The surface we are looking at belongs to a TrbM/KikA/MpfK family conjugal transfer protein from Pseudomonas. The binder, a nanobody, covered a helical patch rich in aromatic side chains, with a loop of small residues on one side and charged residues on the other.

Here is the target: MNLKRTIAAFAVVWAVGTSPASYAGDPCKTVICMWGLFSGTGVSGGCKGAVADYFSIVRYRKKKINWNATSDARSQFLNSCPSADRGFTRAINGRFGKSSG

And here is the starting nanobody: QVQLVESGGGLVQAGGSLRLSCAASGRSFRILSAGWFRQAPGKEREFVAVVSWSSGRTDYAHSVKGRFTISRDNAKNTVYLQMNSLKPEDTAVYYCAVLVEEPGGGYYLYWGQGTQVTVSS

Computed backbone of the complex, before any changes:
Amino acid sequence: MNLKRTIAAFAVVWAVGTSPASYAGDPCKTVICMWGLFSGTGVSGGCKGAVADYFSIVRYRKKKINWNATSDARSQFLNSCPSADRGFTRAINGRFGKSSG
Amino acid sequence: QVQLVESGGGLVQAGGSLRLSCAASGRSFRILSAGWFRQAPGKEREFVAVVSWSSGRTDYAHSVKGRFTISRDNAKNTVYLQMNSLKPEDTAVYYCAVLVEEPGGGYYLYWGQGTQVTVSS
């Protein structure tokens, strides 16, 4: 009997992929909240933390902000949401990835 | 829960026009914004256009600016994409995406099932 539970057992949640909506966790909530910002909508105060999480990601080189690395790190954060569409996160990050907020 | 239905796709010759529609239906929701994305075979899904429901502000991908127009009808919970001067490069499945607020303060992004647009040369 194999009692080794692979860690991968927690990572597979793609049972159907027919859900009409993305459900928010930390990076998933940030994707939704940043889309609200992208589309020019007034997203409620429940998004303040999620938006701050995105913009608090900053990478430095030689004590200066490295905007290319910052944008890459922000993209990786958004794309860590399993349900996030890559075209969606690319649109968000293209506008905000090299921005201080 | 909200359902989205896209329509208006089809086959058209280059230089032609099509108008896509995406109607949102369901219980107790408020649309905050809506947009269109497209995905050509073997390519990643890409942004096309977006509109804010409250302000009416729009934005477009560079490749479609000047040829495509996004609009919405608040009363019908419907977003439209008017596509003019179509090119073979516009061939793709077009998806609508709608950001809504539901009771309890939750925000949800819904995707339609997609509608095929084929532009022949």
């Amino acid at each position: 009997m194999n009692l080794k539970r692979t860690i991968a057992a927690f990572a597979v949640v793609w049972a159907v992929g027919t859900s009409p909506a993305s459900y928010a966790g930390d990076p998933c909530k940030t994707v939704i909240c940043m889309w609200g910002l992208f589309s020019g909508t007034g997203v409620s105060g429940g998004c303040k933390g999620a938006v701050a999480d995105y913009f608090s990601i900053v990478r430095y080189r030689k004590k200066k902000i490295n905007w290319n690395a910052t944008s890459d790190a922000r993209s990786q954060f958004l794309n860590s949401c399993p349900s996030a569409d890559r075209g969606f996160t690319r649109a968000i990050n293209g506008r905000f990835g090299k921005s201080s907020g | 829960q909200v359902q989205l239905v896209e329509s208006g796709g089809g086959l058209v010759q280059a230089g032609g026009s099509l108008r896509l529609s995406c109607a949102a239906s369901g219980r107790s929701f408020r649309i905050l914004s809506a947009g269109w994305f497209r995905q050509a075979p073997g390519k990643e899904r890409e942004f096309v256009a977006v509109v804010s429901w409250s302000s009416g502000r729009t934005d477009y991908a560079h490749s479609v600016k000047g040829r495509f127009t996004i609009s919405r009808d608040n009363a019908k919970n419907t977003v439209y994409l008017q596509m003019n001067s179509l090119k073979p490069e516009d061939t793709a499945v077009y998806y609508c995406a709608v950001l809504v607020e539901e009771p309890g303060g939750g925000y949800y992004l819904y995707w339609g099932q997609g509608t095929q647009v084929t532009v022949s040369s």

Numbering runs sequentially along each chain rather than by an antibody scheme. All structures and binding effects were computed, and none was measured.

At the start, the binder's framework residues F37, F47 and W111 lay against the patch around target W35, F38 and F88. Binder E44, R45 and D59 formed salt bridges with target R90, D85 and R95, respectively. Each design was built on the current lead, initially this starting sequence, and compared with it.

We begin in CDR3 with Y108F/L109K. Binder Y108 had no steady contact, while L109 rested on target F88. With this pair, predicted affinity fell sharply. No reliable pose emerged. Putting a charged lysine against an aromatic ring was a plausible cause, although the mutations were not separated.

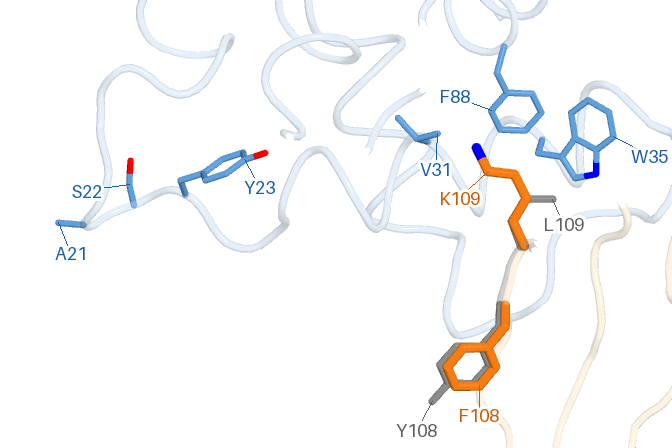
Y108F/L109K near target W35 and F88, with old side chains in gray, new ones in orange and target residues in blue. Only one of the repeated predictions is pictured each time, with dashes for its possible hydrogen bonds; the text counts only contacts that most of the models share.

S33P changed a CDR1 serine that hydrogen-bonded to target S39. In the modelled complex, this was a strongly affinity-reducing mutation. The binder could not be placed with confidence. Proline lacks the hydroxyl and constrains the backbone, and either could have mattered.

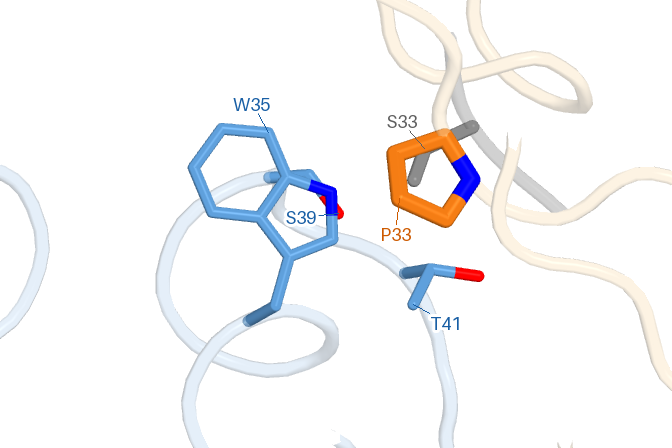
S33P laid onto the earlier pose, with target W35, S39 and T41.

Next came L32S/V50L. Binder L32 lay against target T41 and hydrogen-bonded to it through its backbone, while V50, in CDR2, nestled against target W35, F38 and S39. The prediction was that this binder might well bind far less avidly. Its pose was uncertain. Serine may have offered too little packing surface, or leucine may have fitted the valine's space poorly.

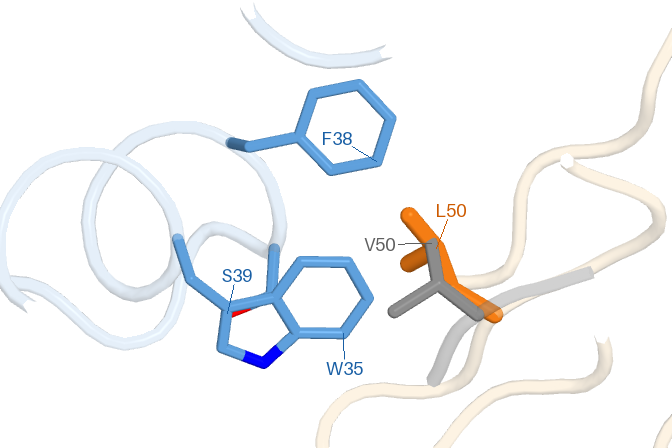
V50L with target W35, F38 and S39.

In S52L/Y108K, the binder's CDR2 serine had only grazed target S39, G40 and T41, and the tyrosine had no lasting partner. This design was computed to bind much more weakly than the current lead. There was no convincing pose. A branched, nonpolar leucine may have been awkward beside the target's loop backbone, though the lysine could also have contributed.

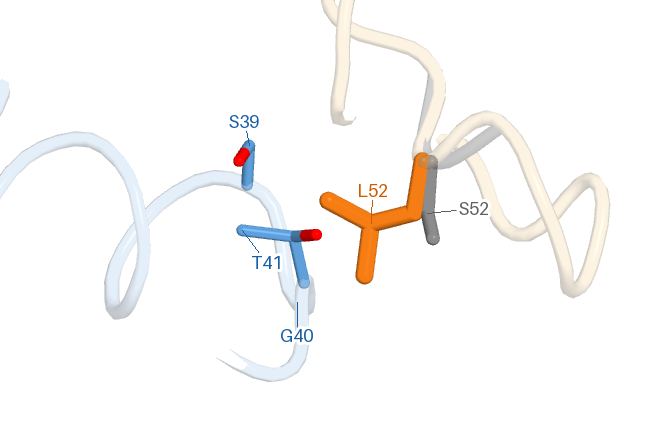
S52L laid onto the earlier pose, with target S39, G40 and T41.

L99I altered a CDR3 leucine that packed against target W35. Carrying it, the binder was severely impaired in predicted binding, and no dependable pose was found. Isoleucine is just as large and as hydrophobic but branches nearer the backbone, so shape probably mattered here.

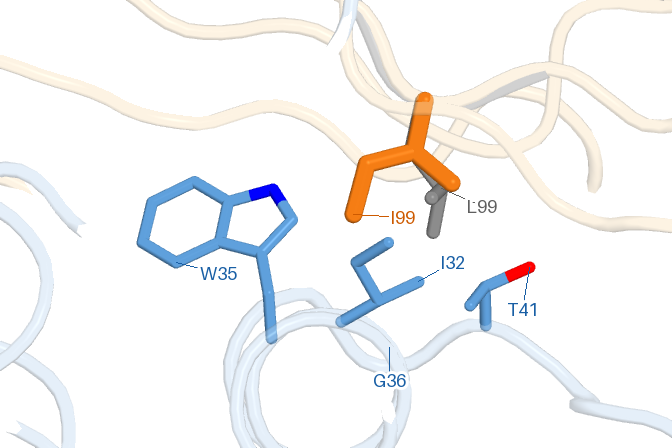
L99I laid onto the earlier pose, with target I32, W35, G36 and T41.

S52G/L109N changed the binder serine that brushed the target loop and the leucine on target F88. Predicted affinity dropped steeply, and the pose was again unresolved. Asparagine would be a poor partner for a nonpolar patch, and glycine might have loosened CDR2, but we cannot divide the blame.

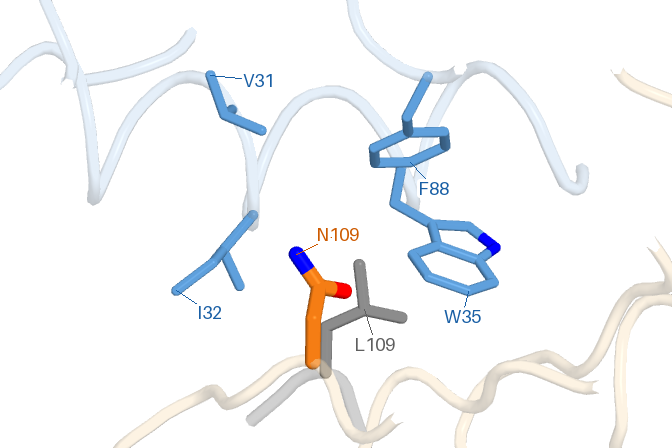
L109N with target V31, I32, W35 and F88.

L109F changed that same leucine on target F88, this time alone. In the modelled complex it was affinity-enhancing, and the design became the current lead. The phenylalanine reached target I32 and W35 as well as F88. The pose shifted, with binder S33 trading its hydrogen bond to target S39 for one to W35, and binder Y107 leaving target C47. The broader hydrophobic contact probably outweighed what was lost.

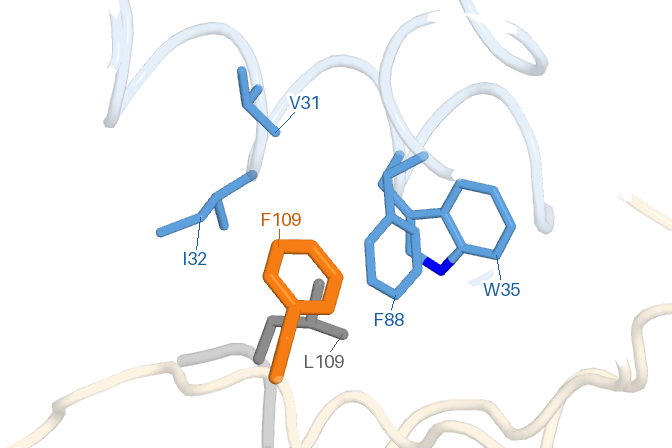
L109F with target V31, I32, W35 and F88.

On that background, S33T altered the binder serine now bonded to target W35. The model suggested far less avid binding and gave no trustworthy pose. Threonine keeps the hydroxyl, so its extra methyl group was the likely problem, pointing to a tight space.

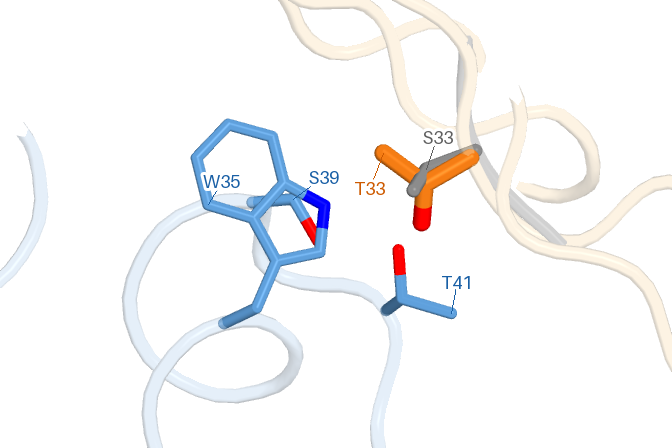
S33T laid onto the earlier pose, with target W35, S39 and T41.

Then came E101D/F109S, both in CDR3. Binder E101 had no steady contact, whereas F109 spanned target I32, W35 and F88. This design was predicted to bind much more weakly than the current lead. The aspartate found no partner either, and the serine kept only F88. Binder S33 regained target S39, and Y107 swapped target V43 for C47. Lost hydrophobic coverage was the most plausible explanation.

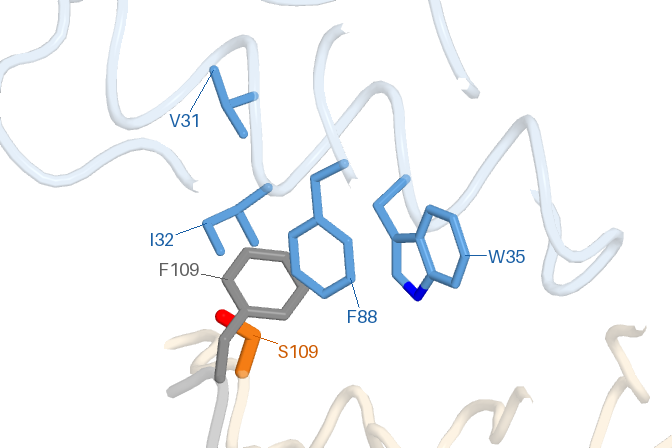
F109S with target V31, I32, W35 and F88.

S33L/Y107I replaced the binder serine bonded to target W35 and a CDR3 tyrosine that packed on target I32 and V43 while hydrogen-bonding to the side chain and backbone of S44. Carrying both, the binder was badly impaired in computed binding. No pose was credible. Neither new side chain could make hydrogen bonds, and leucine may also have crowded position 33.

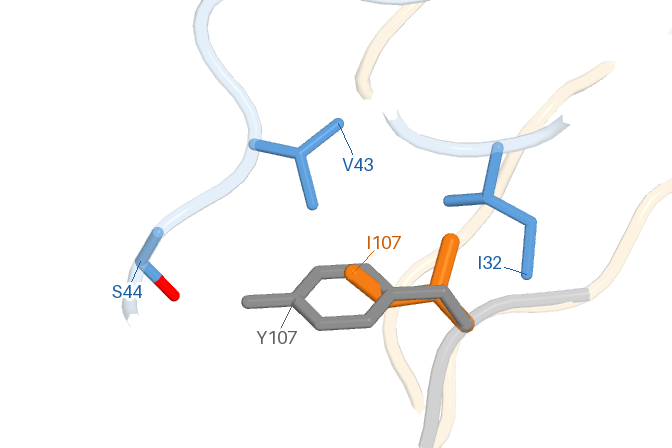
Y107I laid onto the earlier pose, with target I32, V43 and S44.

F109A changed only the binder ring that lay across target I32, W35 and F88. Predicted affinity fell a long way, and the binder had no well-defined placement. A methyl group presumably could not cover the patch, which supports a need for nonpolar bulk here.

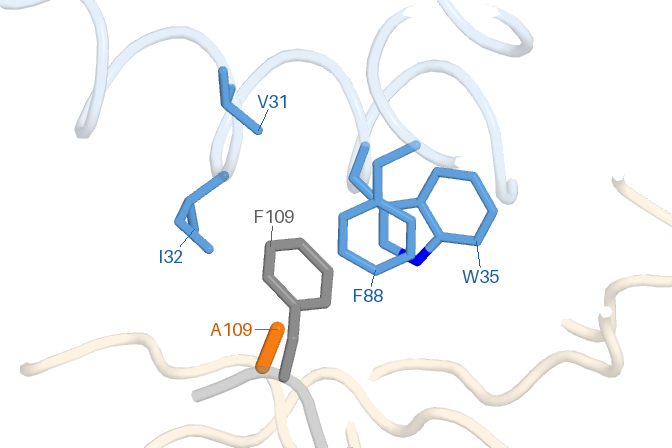
F109A with target V31, I32, W35 and F88.

Y107R/F109L changed the binder tyrosine on target I32, V43 and S44, and restored leucine in place of the ring on target I32, W35 and F88. In the computed complex the pair enhanced affinity, and it became the current lead. The arginine kept the hydrogen bonds to target S44, and in a shifted pose the leucine held the phenylalanine's contacts. Binder S33 returned from target W35 to S39, binder R45 packed on target D85, and binder S52 settled against target G40. This design differed from the start only by Y107R, so the gain over the start belonged to arginine, perhaps because a long, flexible hydrogen-bond donor suited the loop.

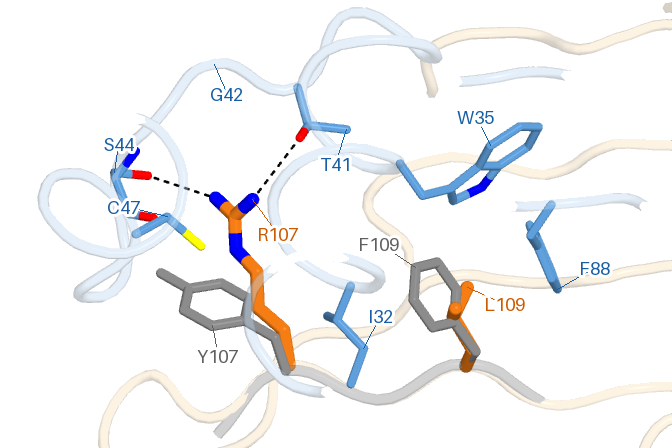
Y107R/F109L, with the old binder laid onto the new pose, near target I32, W35, S44 and F88.

D59S/Y108P took the CDR2 aspartate that paired with target R95, along with the binder tyrosine that had no steady partner. This binder was expected to bind far less avidly. The serine scarcely reached R95, and the proline made no lasting contact. Other contacts rearranged, with binder F47 losing its packing on target W35. The missing salt bridge was a likely cause, though proline may also have distorted CDR3.

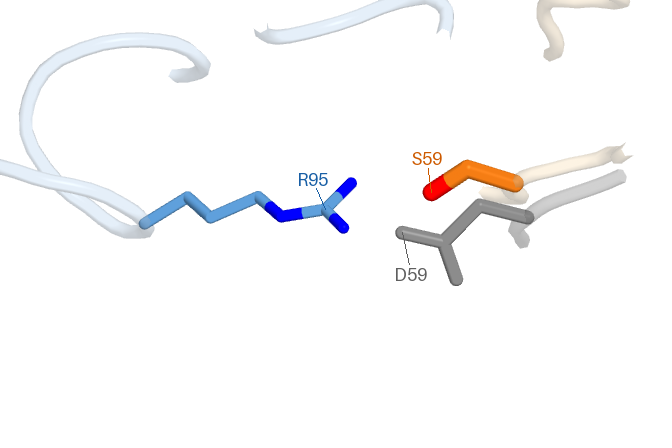
D59S with target R95.

Y108S changed that unengaged binder tyrosine by itself. The design was predicted to bind about as strongly as the current lead, which stayed in place. The serine also had no steady contact, while binder R107 gained packing on target I32 and binder L109 lost it on W35. The ring at 108 appeared dispensable, making the accompanying mutations the stronger suspects in the earlier pairs.

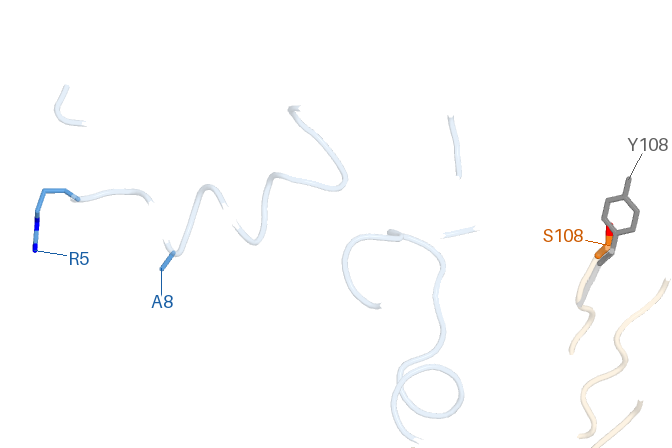
Y108S with target R5 and A8.

S33Y/S52T changed binder S33, bonded to target S39, and binder S52, which now packed on target G40 and hydrogen-bonded to its backbone. Carrying these, the binder was greatly impaired in predicted binding, with no reliable pose. Both residues kept a hydroxyl, so the bulk of tyrosine or the branching of threonine may have been to blame.

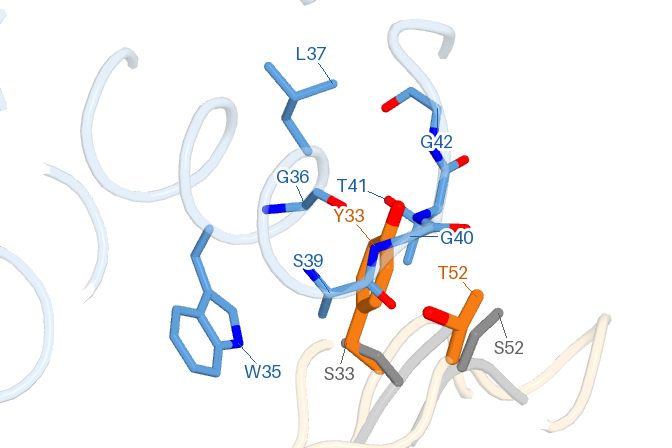
S33Y/S52T laid onto the earlier pose, with target W35, S39, G40 and T41.

S52N/E102Y changed the same binder serine at target G40, plus a CDR3 glutamate with no steady contact. Predicted affinity rose, and this became the current lead. The asparagine hydrogen-bonded to the backbone of target S39 and G40, while the tyrosine found no regular partner. Some packing was lost, between binder F37 and target G87, binder A97 and target F88, and binder L109 and target W35. An amide suited to exposed backbone was the likelier source of the gain, but neither mutation was tested alone.

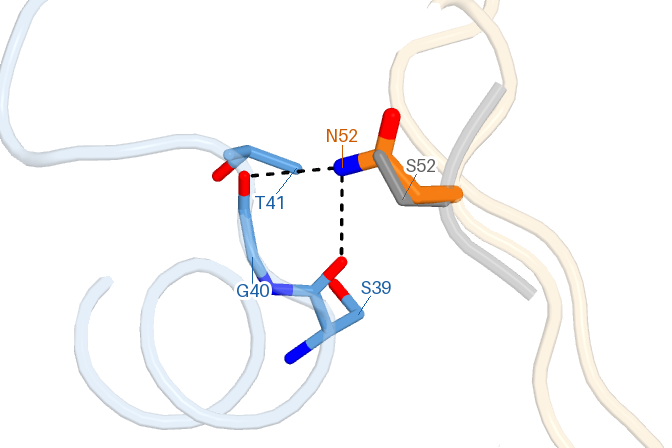
S52N with target S39, G40 and T41.

We turn to R107N/Y108M. By now binder R107 hydrogen-bonded to the side chains and backbone of target T41 and S44 and packed on C47, while Y108 remained unengaged. In the modelled complex, this pair reduced affinity. The asparagine only brushed target I32, and the methionine made no steady contact. Asparagine was probably too short to reach the loop as arginine had.

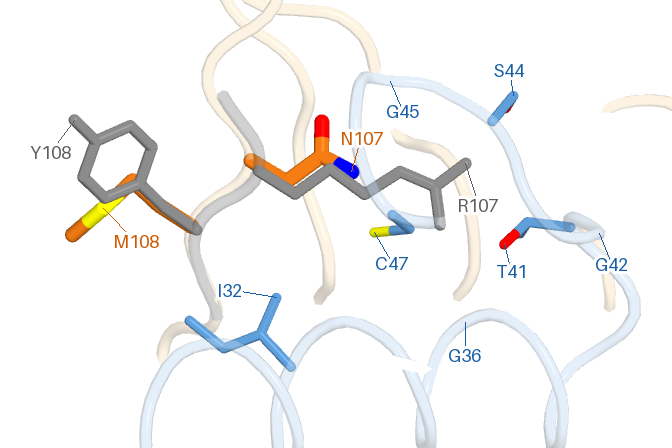
R107N/Y108M with target I32, T41, S44 and C47.

In L32K/L109S, the binder's leucines had rested on target T41 and F88, respectively. The prediction was for much less avid binding. Both replacements still touched those partners, while binder R107 lost target C47 and binder F37 regained target G87. The contacts alone hardly explained so large a drop, although serine would bury less of F88 and lysine would add a charge.

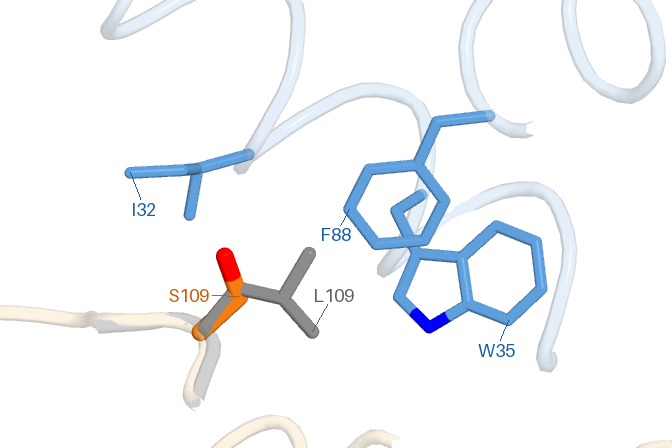
L109S with target I32, W35 and F88.

L32T/V50N changed the binder leucine on target T41 and the valine against target W35, F38 and S39. This design was computed to bind far more weakly than the current lead, and it had no settled pose. A polar amide among aromatic rings could have been costly, as could the shorter side chain at 32.

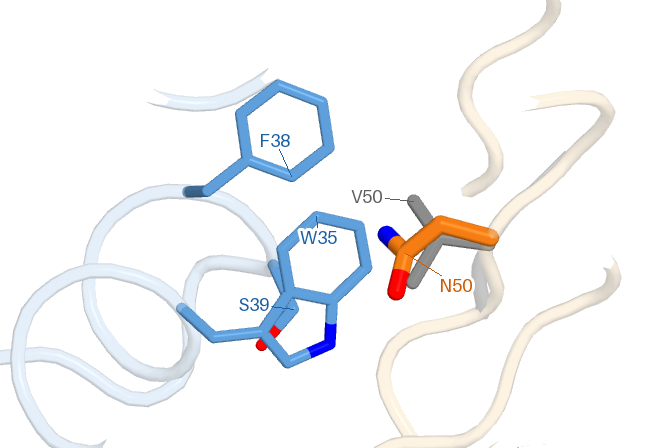
V50N with target W35, F38 and S39.

The best design overall was therefore the one reached with S52N/E102Y. It differed from the start by S52N/E102Y/Y107R and was predicted to bind far better, with a confidently modelled interface.

Here is its sequence: QVQLVESGGGLVQAGGSLRLSCAASGRSFRILSAGWFRQAPGKEREFVAVVNWSSGRTDYAHSVKGRFTISRDNAKNTVYLQMNSLKPEDTAVYYCAVLVEYPGGGRYLYWGQGTQVTVSS

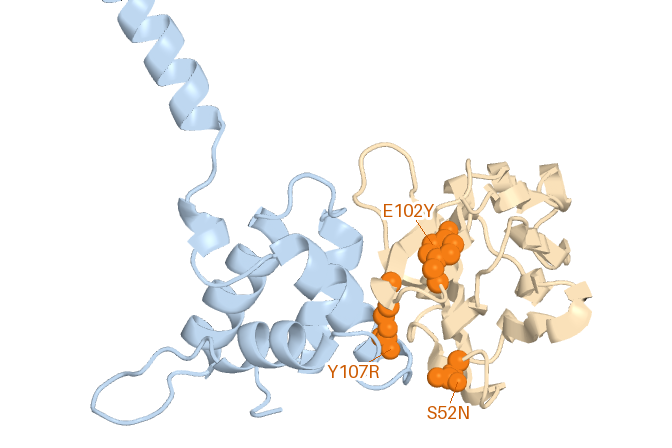
The final complex, with the target pale blue, the binder pale orange and side chains that differ from the start as orange spheres.

So what did this target want? At the patch formed by target W35, F38 and F88, the predictions favored well-fitting hydrophobic side chains: leucine rather than isoleucine at binder position 99, and leucine or phenylalanine at 109, where every design with a small or polar residue fared badly. Binder V50 and L32 also looked worth keeping, though they were only changed in pairs. Binder F37, F47 and W111 completed the packing but were never varied.

Along the target's S39 to S44 stretch, the predictions favored hydrogen-bonding groups with the right reach: a small serine at binder 33, arginine at 107 and, less certainly, asparagine at 52. At the charged edge, they favored keeping binder D59 opposite target R95, alongside the untested salt bridges from binder E44 and R45. Binder position 108 tolerated serine. What the predictions argued against was extra bulk or proline at 33, a short side chain at 107, and polar groups on the aromatic patch.